The target is a WIYLD domain-containing protein from a plant of the BOP clade, and the binder is a small helical protein of 92 residues.

Target: MPRQRPKKGERRIDAAIDHFTPMGYATADVRAVVKKLLQVVYGGNDGWPFLEEDSYRVVQEALFEKQEQEDHQQQPHPHPQSHDAMKEV

Starting binder: SARAELEEILEGYSPEEAEEVRRRVEALLAGLSPEERERILIIIVHFVRTKSPRTDPRKRRRMVKHTARRLGFSDEIGEILNRNINFLIANQ

Here is the predicted structure of the unmutated complex.
């Protein structure tokens, strides 16, 4: 049976979500980061090849930066030594 | 599977390097549930494949430990993961 072709972007966002949710990222965070990168950095859906490059490296870095920013707002005095993670669970 | 992907990565290494990684990974996986084993392997594969032309090892360490914590692992496991990932990246 022939398969209907999904809308451009719907399959790509689903693939990105499937890539990151096993690593513990929420679907909503993945969607938000991807939307921001496409709209702000790449100017539209033509940015997908750049997001997909290197196993979604740009998306991973943006997800980490989002979480690190949230951690900094919760920790006004970081530890003087870098032995431990600065992130609070 | 993440195990199959790890073995694909290891094909690019010397037999001695590949065997050492397998030994370290098996020690880390000991005592973990099948689901936890898969999550550990996913982390290793992800960060080895997510290359940067100019890697900042401190940022990568923070990213690895952060991801491990999100998946329910201790900071000690995160450090072990970081060391194994660094070994693999350094010997690519």
């Amino acid at each position: 049976m022939p398969r209907q072709r999904p809308k451009k972007g719907e399959r790509r966002i689903d693939a990105a979500i499937d890539h990151f949710t096993p690593m513990g990222y929420a679907t909503a965070d993945v969607r938000a980061v991807v939307k921001k990168l496409l709209q702000v950095v790449y100017g539209g859906n033509d940015g997908w090849p750049f997001l997909e490059e290197d196993s979604y490296r740009v998306v991973q870095e943006a997800l980490f930066e989002k979480q690190e920013q949230e951690d900094h707002q919760q920790q006004p005095h970081p530890h003087p030594q870098s032995h431990d993670a600065m992130k609070e669970v | 599977s993440a195990r199959a992907e790890l073995e694909e990565i290891l094909e690019g290494y010397s037999p001695e390097e590949a065997e050492e990684v397998r030994r370290r990974v098996e020690a880390l996986l000991a005592g973990l549930s099948p689901e936890e084993r898969e999550r550990i392997l996913i982390i290793i594969v992800h960060f080895v494949r997510t290359k940067s032309p100019r890697t900042d090892p401190r940022k990568r360490r923070r990213m690895v430990k952060h991801t491990a914590r999100r998946l329910g692992f201790s900071d000690e496991i995160g450090e072990i993961l970081n060391r194994n990932i660094n070994f693999l990246i350094a010997n690519q």

The site poses a mixed chemical problem. Its oily features are small and scattered: Phe20 and Phe64 on helices, and Pro22, Met23 and Tyr25 in a loop. Around them lie polar and charged groups, including His19, Gln60 and Gln67, the acids Glu61, Glu65 and Glu68, and one basic residue, Arg57. A binder must cover the oily patches while answering the charges beside them.

The starting binder does this with helices 3 and 4. In the model, its Ile42 and Leu71 touch the target's Met23, its His46 hydrogen-bonds to His19 and Gln60, and its Lys59 and Arg62 form salt bridges with Glu65 and Glu68. Its Arg70 hydrogen-bonds to Gln67 and to the backbone of Gly24.

Nothing here has been made or tested in a laboratory; the structures and the binding effects alike are computed. Each mutant below is compared with the parent, meaning the best design so far, and replaces it only if it is predicted to bind better.

## T50S

Would T50S, on the binder's helix 3, help or hurt the interaction with the target?

Help, according to the prediction, and the mutant becomes the new parent. Thr50 sits against the target's Arg57, and Ser50 keeps that contact. The mutation removes one methyl group and retains the hydroxyl, so a slightly smaller polar side chain may simply suit the space beside Arg57.

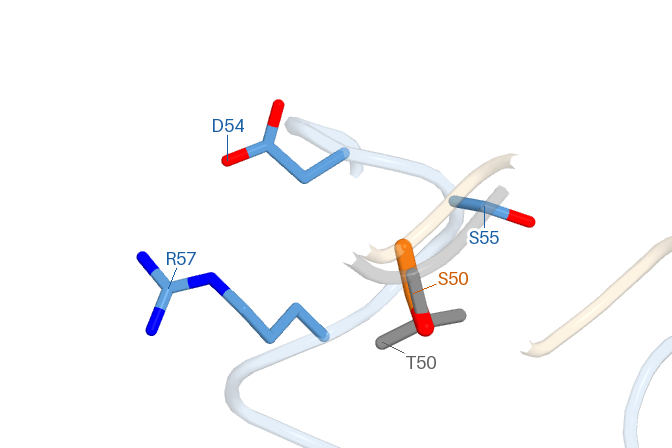
T50S beside target residues Asp54, Ser55 and Arg57, with the old side chain in gray, the new one in orange and the target's residues in blue. Each close-up shows one of several predicted models, with close polar atoms joined by dashes; a bond that most other predictions lack is treated as absent in the text.

## L71E

How should L71E, on helix 4, be ranked against the parent in binding the target?

Far below it, by prediction, so the parent stays. Leu71 rests on the target's Met23, an oily contact. With Glu71 the model gives no binding arrangement that can be trusted, so no new contacts can be read. A likely reason is that a negative charge is a poor partner for Met23.

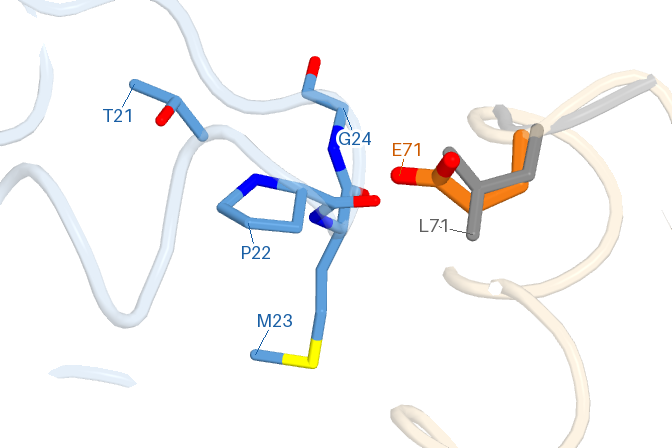
L71E laid onto the parent's pose, near target residues Thr21, Pro22, Met23 and Gly24.

## M63K

How does M63K, on helix 4, stack up against the parent on binding?

Behind it, the prediction says, and the parent is kept. Met63 lies against the target's Glu61 and Phe64. Lysine might be expected to welcome Glu61, yet the mutant yields no reliable pose. Perhaps the charge costs more beside Phe64 than it earns from the nearby acid.

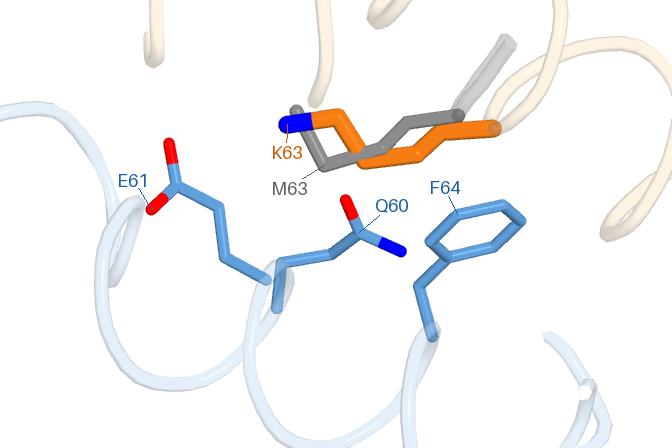
M63K near target residues Gln60, Glu61 and Phe64.

## S50K

Would S50K, at the helix 3 position already changed once, help or hurt?

Hurt, and badly, in the prediction; the parent does not change. Ser50 touches the target's Arg57. Lys50 would bring a second positive charge towards that arginine, and repulsion is a plausible reason for the loss. The model settles on no dependable pose, so Lys50's actual surroundings are unknown.

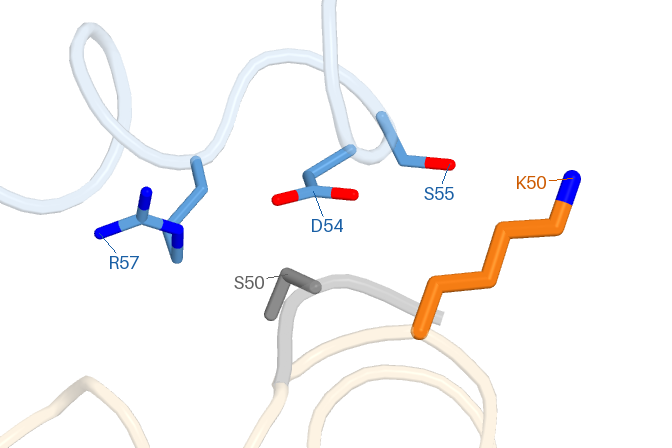
S50K near target residues Asp54, Ser55 and Arg57.

## I42E, H46P and R70Q

How should a mutant carrying I42E and H46P on helix 3, plus R70Q on helix 4, be ranked against the parent?

Far below it, as modelled, and the parent stays. Three contact residues change at once. Ile42 touches the target's Met23. His46 hydrogen-bonds to His19 and Gln60 and also touches Met23. Arg70 hydrogen-bonds to Gln67 and the backbone of Gly24, and lies against Tyr25. No trustworthy pose remains. Proline generally disrupts a helix, which may contribute, but the blame cannot be divided among the three mutations.

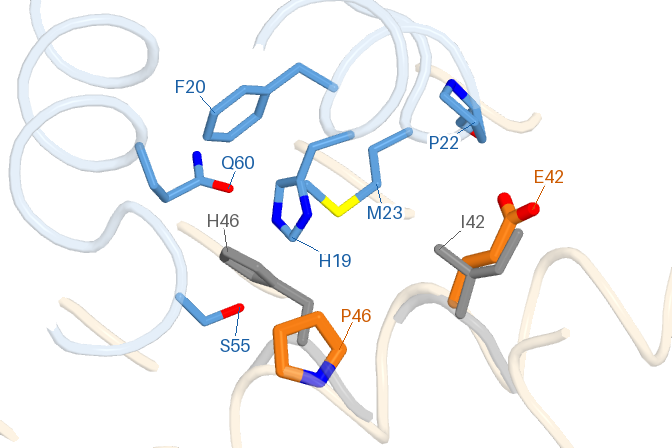
I42E and H46P laid onto the parent's pose, near target residues His19, Phe20, Pro22, Met23, Ser55 and Gln60.

## M63F

How does M63F, back on helix 4, compare with the parent on binding?

Far behind it, by prediction; the parent holds. Met63 touches the target's Glu61 and Phe64. An aromatic ring might seem a natural partner for Phe64, but the model finds no firm pose for this mutant. Phenylalanine is oily too, so oiliness alone does not satisfy the position. The bulk and stiffness of the ring may be the difficulty.

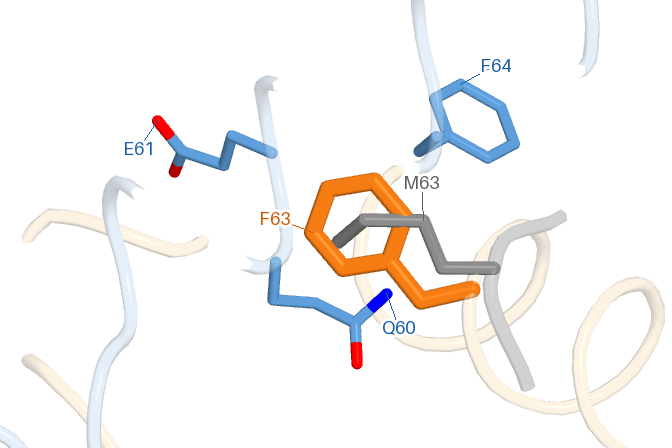
M63F near target residues Gln60, Glu61 and Phe64.

## R62H

Would R62H, on helix 4, help or hurt the interaction?

Hurt, the model predicts, so the parent is unchanged. Arg62 lies against the target's Phe64 and forms a salt bridge with Glu68. His62 keeps the Phe64 contact but loses the salt bridge, which is the likeliest reason for the drop. Elsewhere, the binder's Ile42 also loses its touch on Met23.

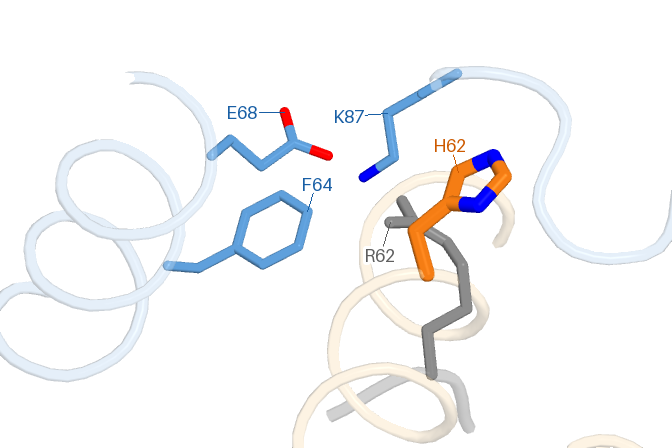
R62H near target residues Phe64, Glu68 and Lys87.

## H66S

How should H66S, also on helix 4, be ranked against the parent?

Far above it, by prediction, and this mutant becomes the parent. His66 touches the target's Phe64 and Gln67; Ser66 keeps only Phe64. Ile42 loses its contact with Met23 as well. The mutant therefore improves while listing fewer contacts, and the contacts do not explain why. Serine's smaller size may relieve crowding, but that is a guess.

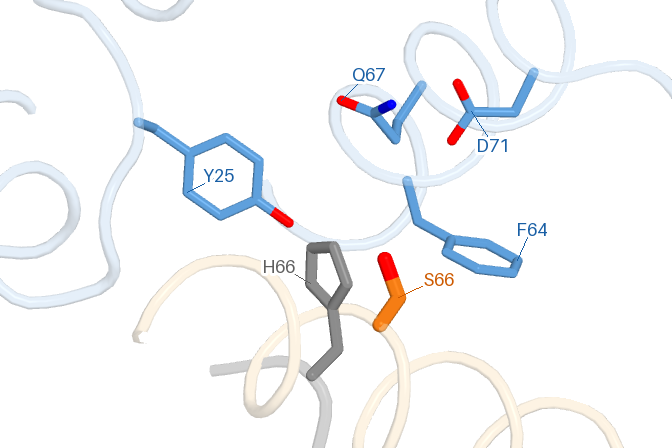
H66S near target residues Tyr25, Phe64, Gln67 and Asp71.

## S50Y, K51L and L71R

How does a mutant with S50Y on helix 3, K51L in the loop after it and L71R on helix 4 stack up against the parent?

Far behind it, in the prediction, and the parent stays. Tyr50 leaves the target's Arg57 for His19 and Ser55. Leu51 gives up Lys51's faint touch on Asp54. Arg71 keeps Met23 and adds a hydrogen bond to the backbone of Pro22. Meanwhile the binder's His46 loses its hydrogen bonds to His19 and Gln60, and Phe47 moves from Gln60 to Met23. The lost polar contacts may matter more than the new ones, though no single mutation can be held responsible.

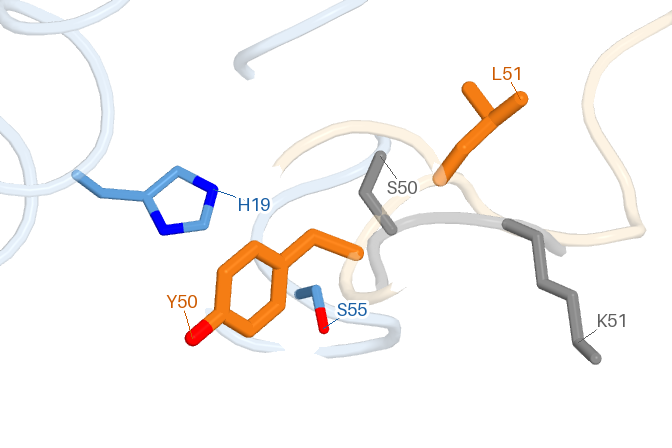
S50Y and K51L near target residues His19 and Ser55, with the old binder laid onto the new pose.

## D56S

Would D56S, in the loop between helices 3 and 4, help or hurt?

Help, by prediction, and the mutant becomes the parent. Neither Asp56 nor Ser56 makes a lasting contact with the target, so the contacts offer no explanation. The mutation does remove a negative charge from a binder that faces several acids, which could ease repulsion at a distance.

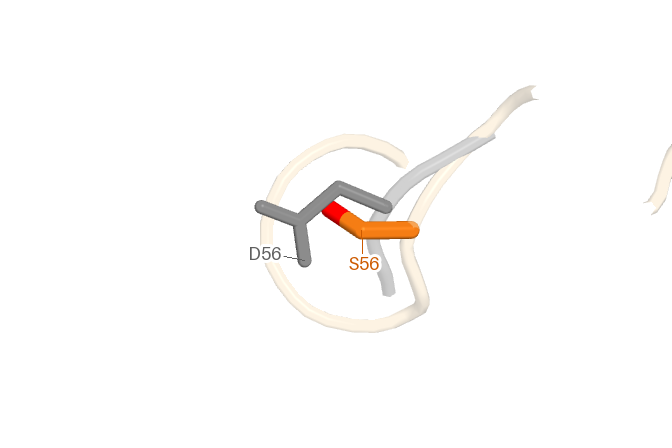
D56S, with no target residue close enough to be drawn.

## L71W

How should L71W, on helix 4, be ranked against the parent?

Far below it, the prediction says; the parent remains. Leu71 touches only the target's Met23. Trp71 touches Pro22, Met23 and Gly24, and also hydrogen-bonds to the backbone of Pro22 and Met23. More contacts come with a much poorer prediction. The large ring system may demand more room than this spot offers.

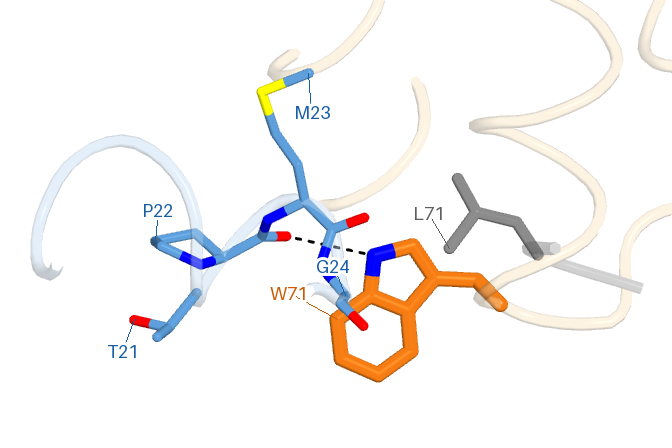
L71W near target residues Thr21, Pro22, Met23 and Gly24.

## R39Y

How does R39Y, on helix 3, compare with the parent on binding?

Behind it, as predicted, so the parent is kept. Arg39 has no lasting contact with the target, while Tyr39 only grazes Pro22. That weak new touch does not account for the decline, and nothing else in the contacts does.

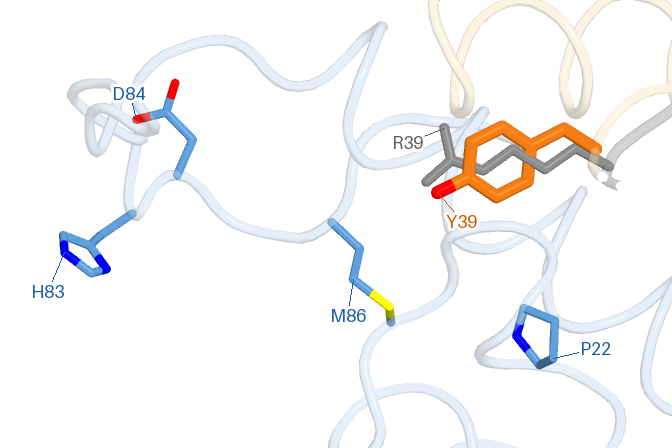
R39Y near target residues Pro22, His83, Asp84 and Met86.

## L71F

Would L71F, on helix 4, help or hurt the interaction with the target?

Hurt, by prediction, and the parent stays. Phe71 still touches the target's Met23, but neighboring contacts shift. The binder's Ile42 gains Pro22, His46 rests on His19 instead of Gln60, Phe47 trades Gln60 for Met23, and Ser50 loses Arg57. The larger ring may push the binder into a slightly less favorable fit.

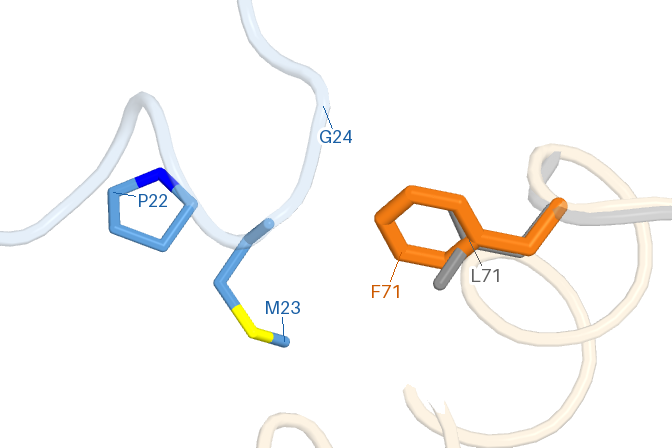
L71F near target residues Pro22, Met23 and Gly24, with the old binder laid onto the new pose.

## E20K, H46P and R70Q

How should a mutant combining E20K on helix 2, H46P on helix 3 and R70Q on helix 4 be ranked against the parent?

Far below it, in the model's estimate; the parent does not change. Glu20 has no lasting target contact. His46 hydrogen-bonds to the target's His19 and Gln60, and Arg70 to Gln67 and the backbone of Gly24. The mutant has no reliable pose. Losing these polar partners is a reasonable suspect, but H46P and R70Q have only appeared together, so their effects cannot be separated.

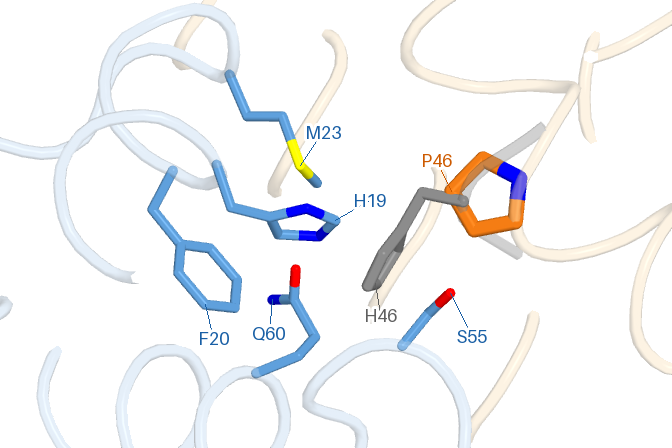
H46P laid onto the parent's pose, near target residues His19, Phe20, Met23, Ser55 and Gln60.

## R69A

How does R69A, on helix 4, stack up against the parent?

Roughly level, by prediction, and the parent is retained. Neither Arg69 nor Ala69 makes a lasting contact with the target. That fits the result: at this position, a long charged side chain can be cut back with little predicted effect.

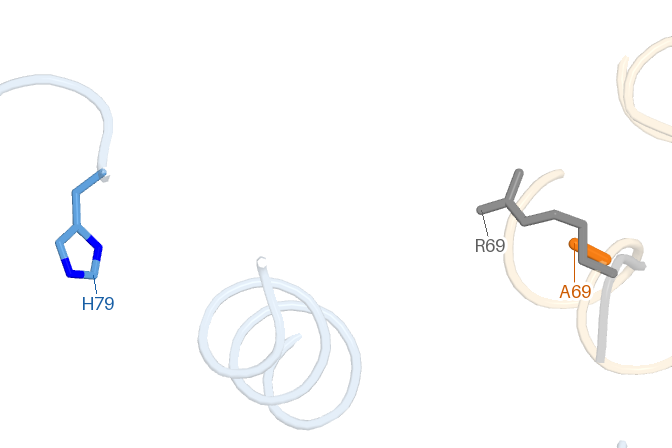
R69A near target residue His79.

## S50A

Would S50A, on helix 3, help or hurt?

Hurt, the prediction says, so the parent stays. Ala50 still touches the target's Arg57, just as Ser50 does. What disappears is the hydroxyl group, so the position may favor a side chain that is polar as well as small.

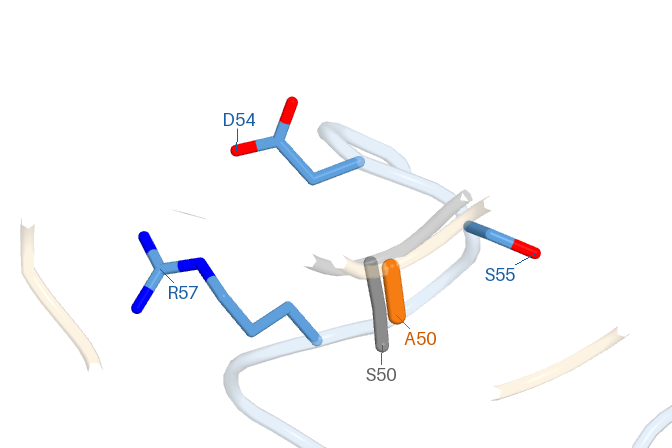
S50A near target residues Asp54, Ser55 and Arg57.

## A2G, R39Q and L88A

How should a mutant with A2G on helix 1, R39Q on helix 3 and L88A on helix 5 be ranked against the parent?

Above it, by prediction, and it becomes the parent. Positions 2 and 88 have no lasting target contact before or after, while Gln39 lightly touches the target's Pro22. Nearby, the binder's Ile42 gains Pro22, Ile43 gains Met23 and His46 gains Phe20. These added oily contacts may help, but which mutation brings them about is unresolved.

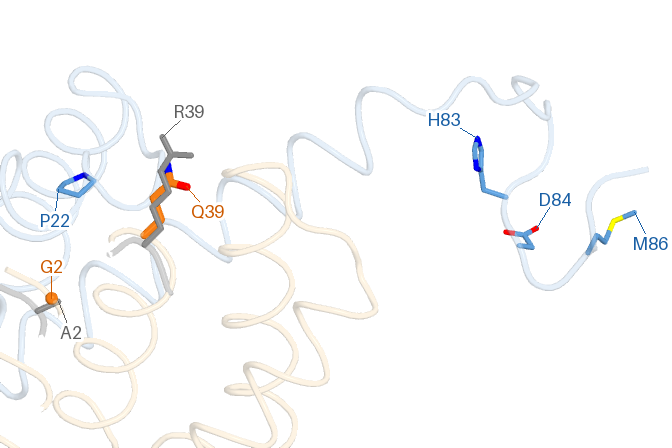
A2G and R39Q, with target residues Pro22, His83, Asp84 and Met86.

## H46L, S50A and L71F

How does a mutant with H46L and S50A on helix 3, plus L71F on helix 4, compare with the parent on binding?

Far behind it, as predicted, and the parent stands. His46 hydrogen-bonds to the target's His19 and Gln60, Ser50 touches Arg57, and Leu71 touches Met23. No dependable pose survives the triple change. S50A and L71F were each predicted to hurt alone in an earlier parent. Leucine also cannot replace histidine's side-chain hydrogen bonds, but H46L's own share is unknown.

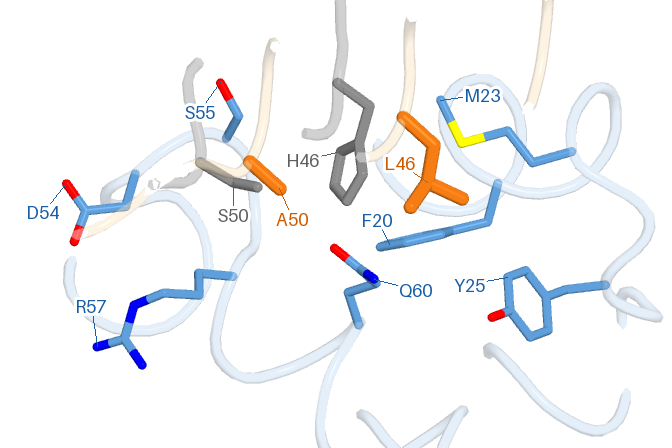
H46L and S50A near target residues Phe20, Met23, Tyr25, Asp54, Ser55, Arg57 and Gln60.

## The design that remains

The best design overall is the A2G, R39Q and L88A mutant, which also carries T50S, H66S and D56S. It is predicted to bind far better than the starting binder.

Final binder: SGRAELEEILEGYSPEEAEEVRRRVEALLAGLSPEEREQILIIIVHFVRSKSPRTSPRKRRRMVKSTARRLGFSDEIGEILNRNINFAIANQ

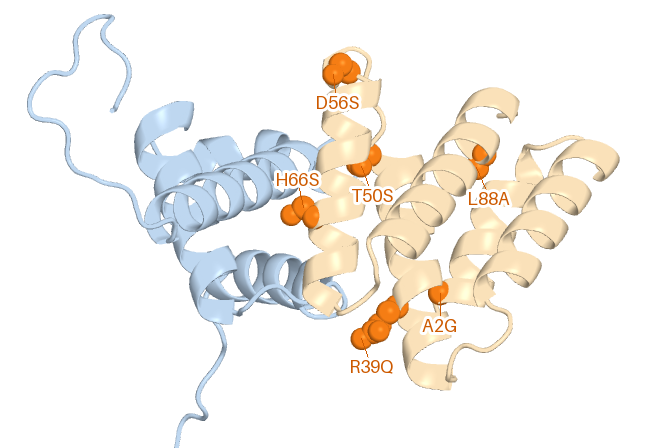
The whole final complex, with the target in pale blue, the binder in pale orange and the side chains that differ from the start as orange spheres.

## What this target wants from a binder

The predictions favor an interface carried by helices 3 and 4. Position 71 needs a medium-sized oily side chain against the target's Met23: leucine outperforms glutamate, tryptophan and phenylalanine, and arginine fails in company with other changes. Position 63 favors methionine beside Glu61 and Phe64, over both charged lysine and bulky phenylalanine.

Position 50, next to Arg57, favors something small with a hydroxyl. Serine is predicted to beat threonine, alanine and especially lysine; tyrosine was seen only in a losing combination. Position 66 favors serine over histidine against Phe64, for reasons the contacts leave open.

Positive charge has its own places. Arg62 pairs with Glu68, and histidine there is predicted to be weaker. Lys59 pairs with Glu65, though no mutant tests it. His46 and Arg70 supply hydrogen bonds that appear worth keeping, but they were altered only in combinations, so their separate importance is less certain.

Away from the direct contacts, removing the negative charge at position 56 is predicted to help, and position 69 tolerates alanine. At position 39, tyrosine is disfavored, while glutamine appears only within a favorable group. What the predictions advise against is extra bulk at positions 63 and 71, positive charge beside Arg57, and judging a mutation by its number of contacts alone.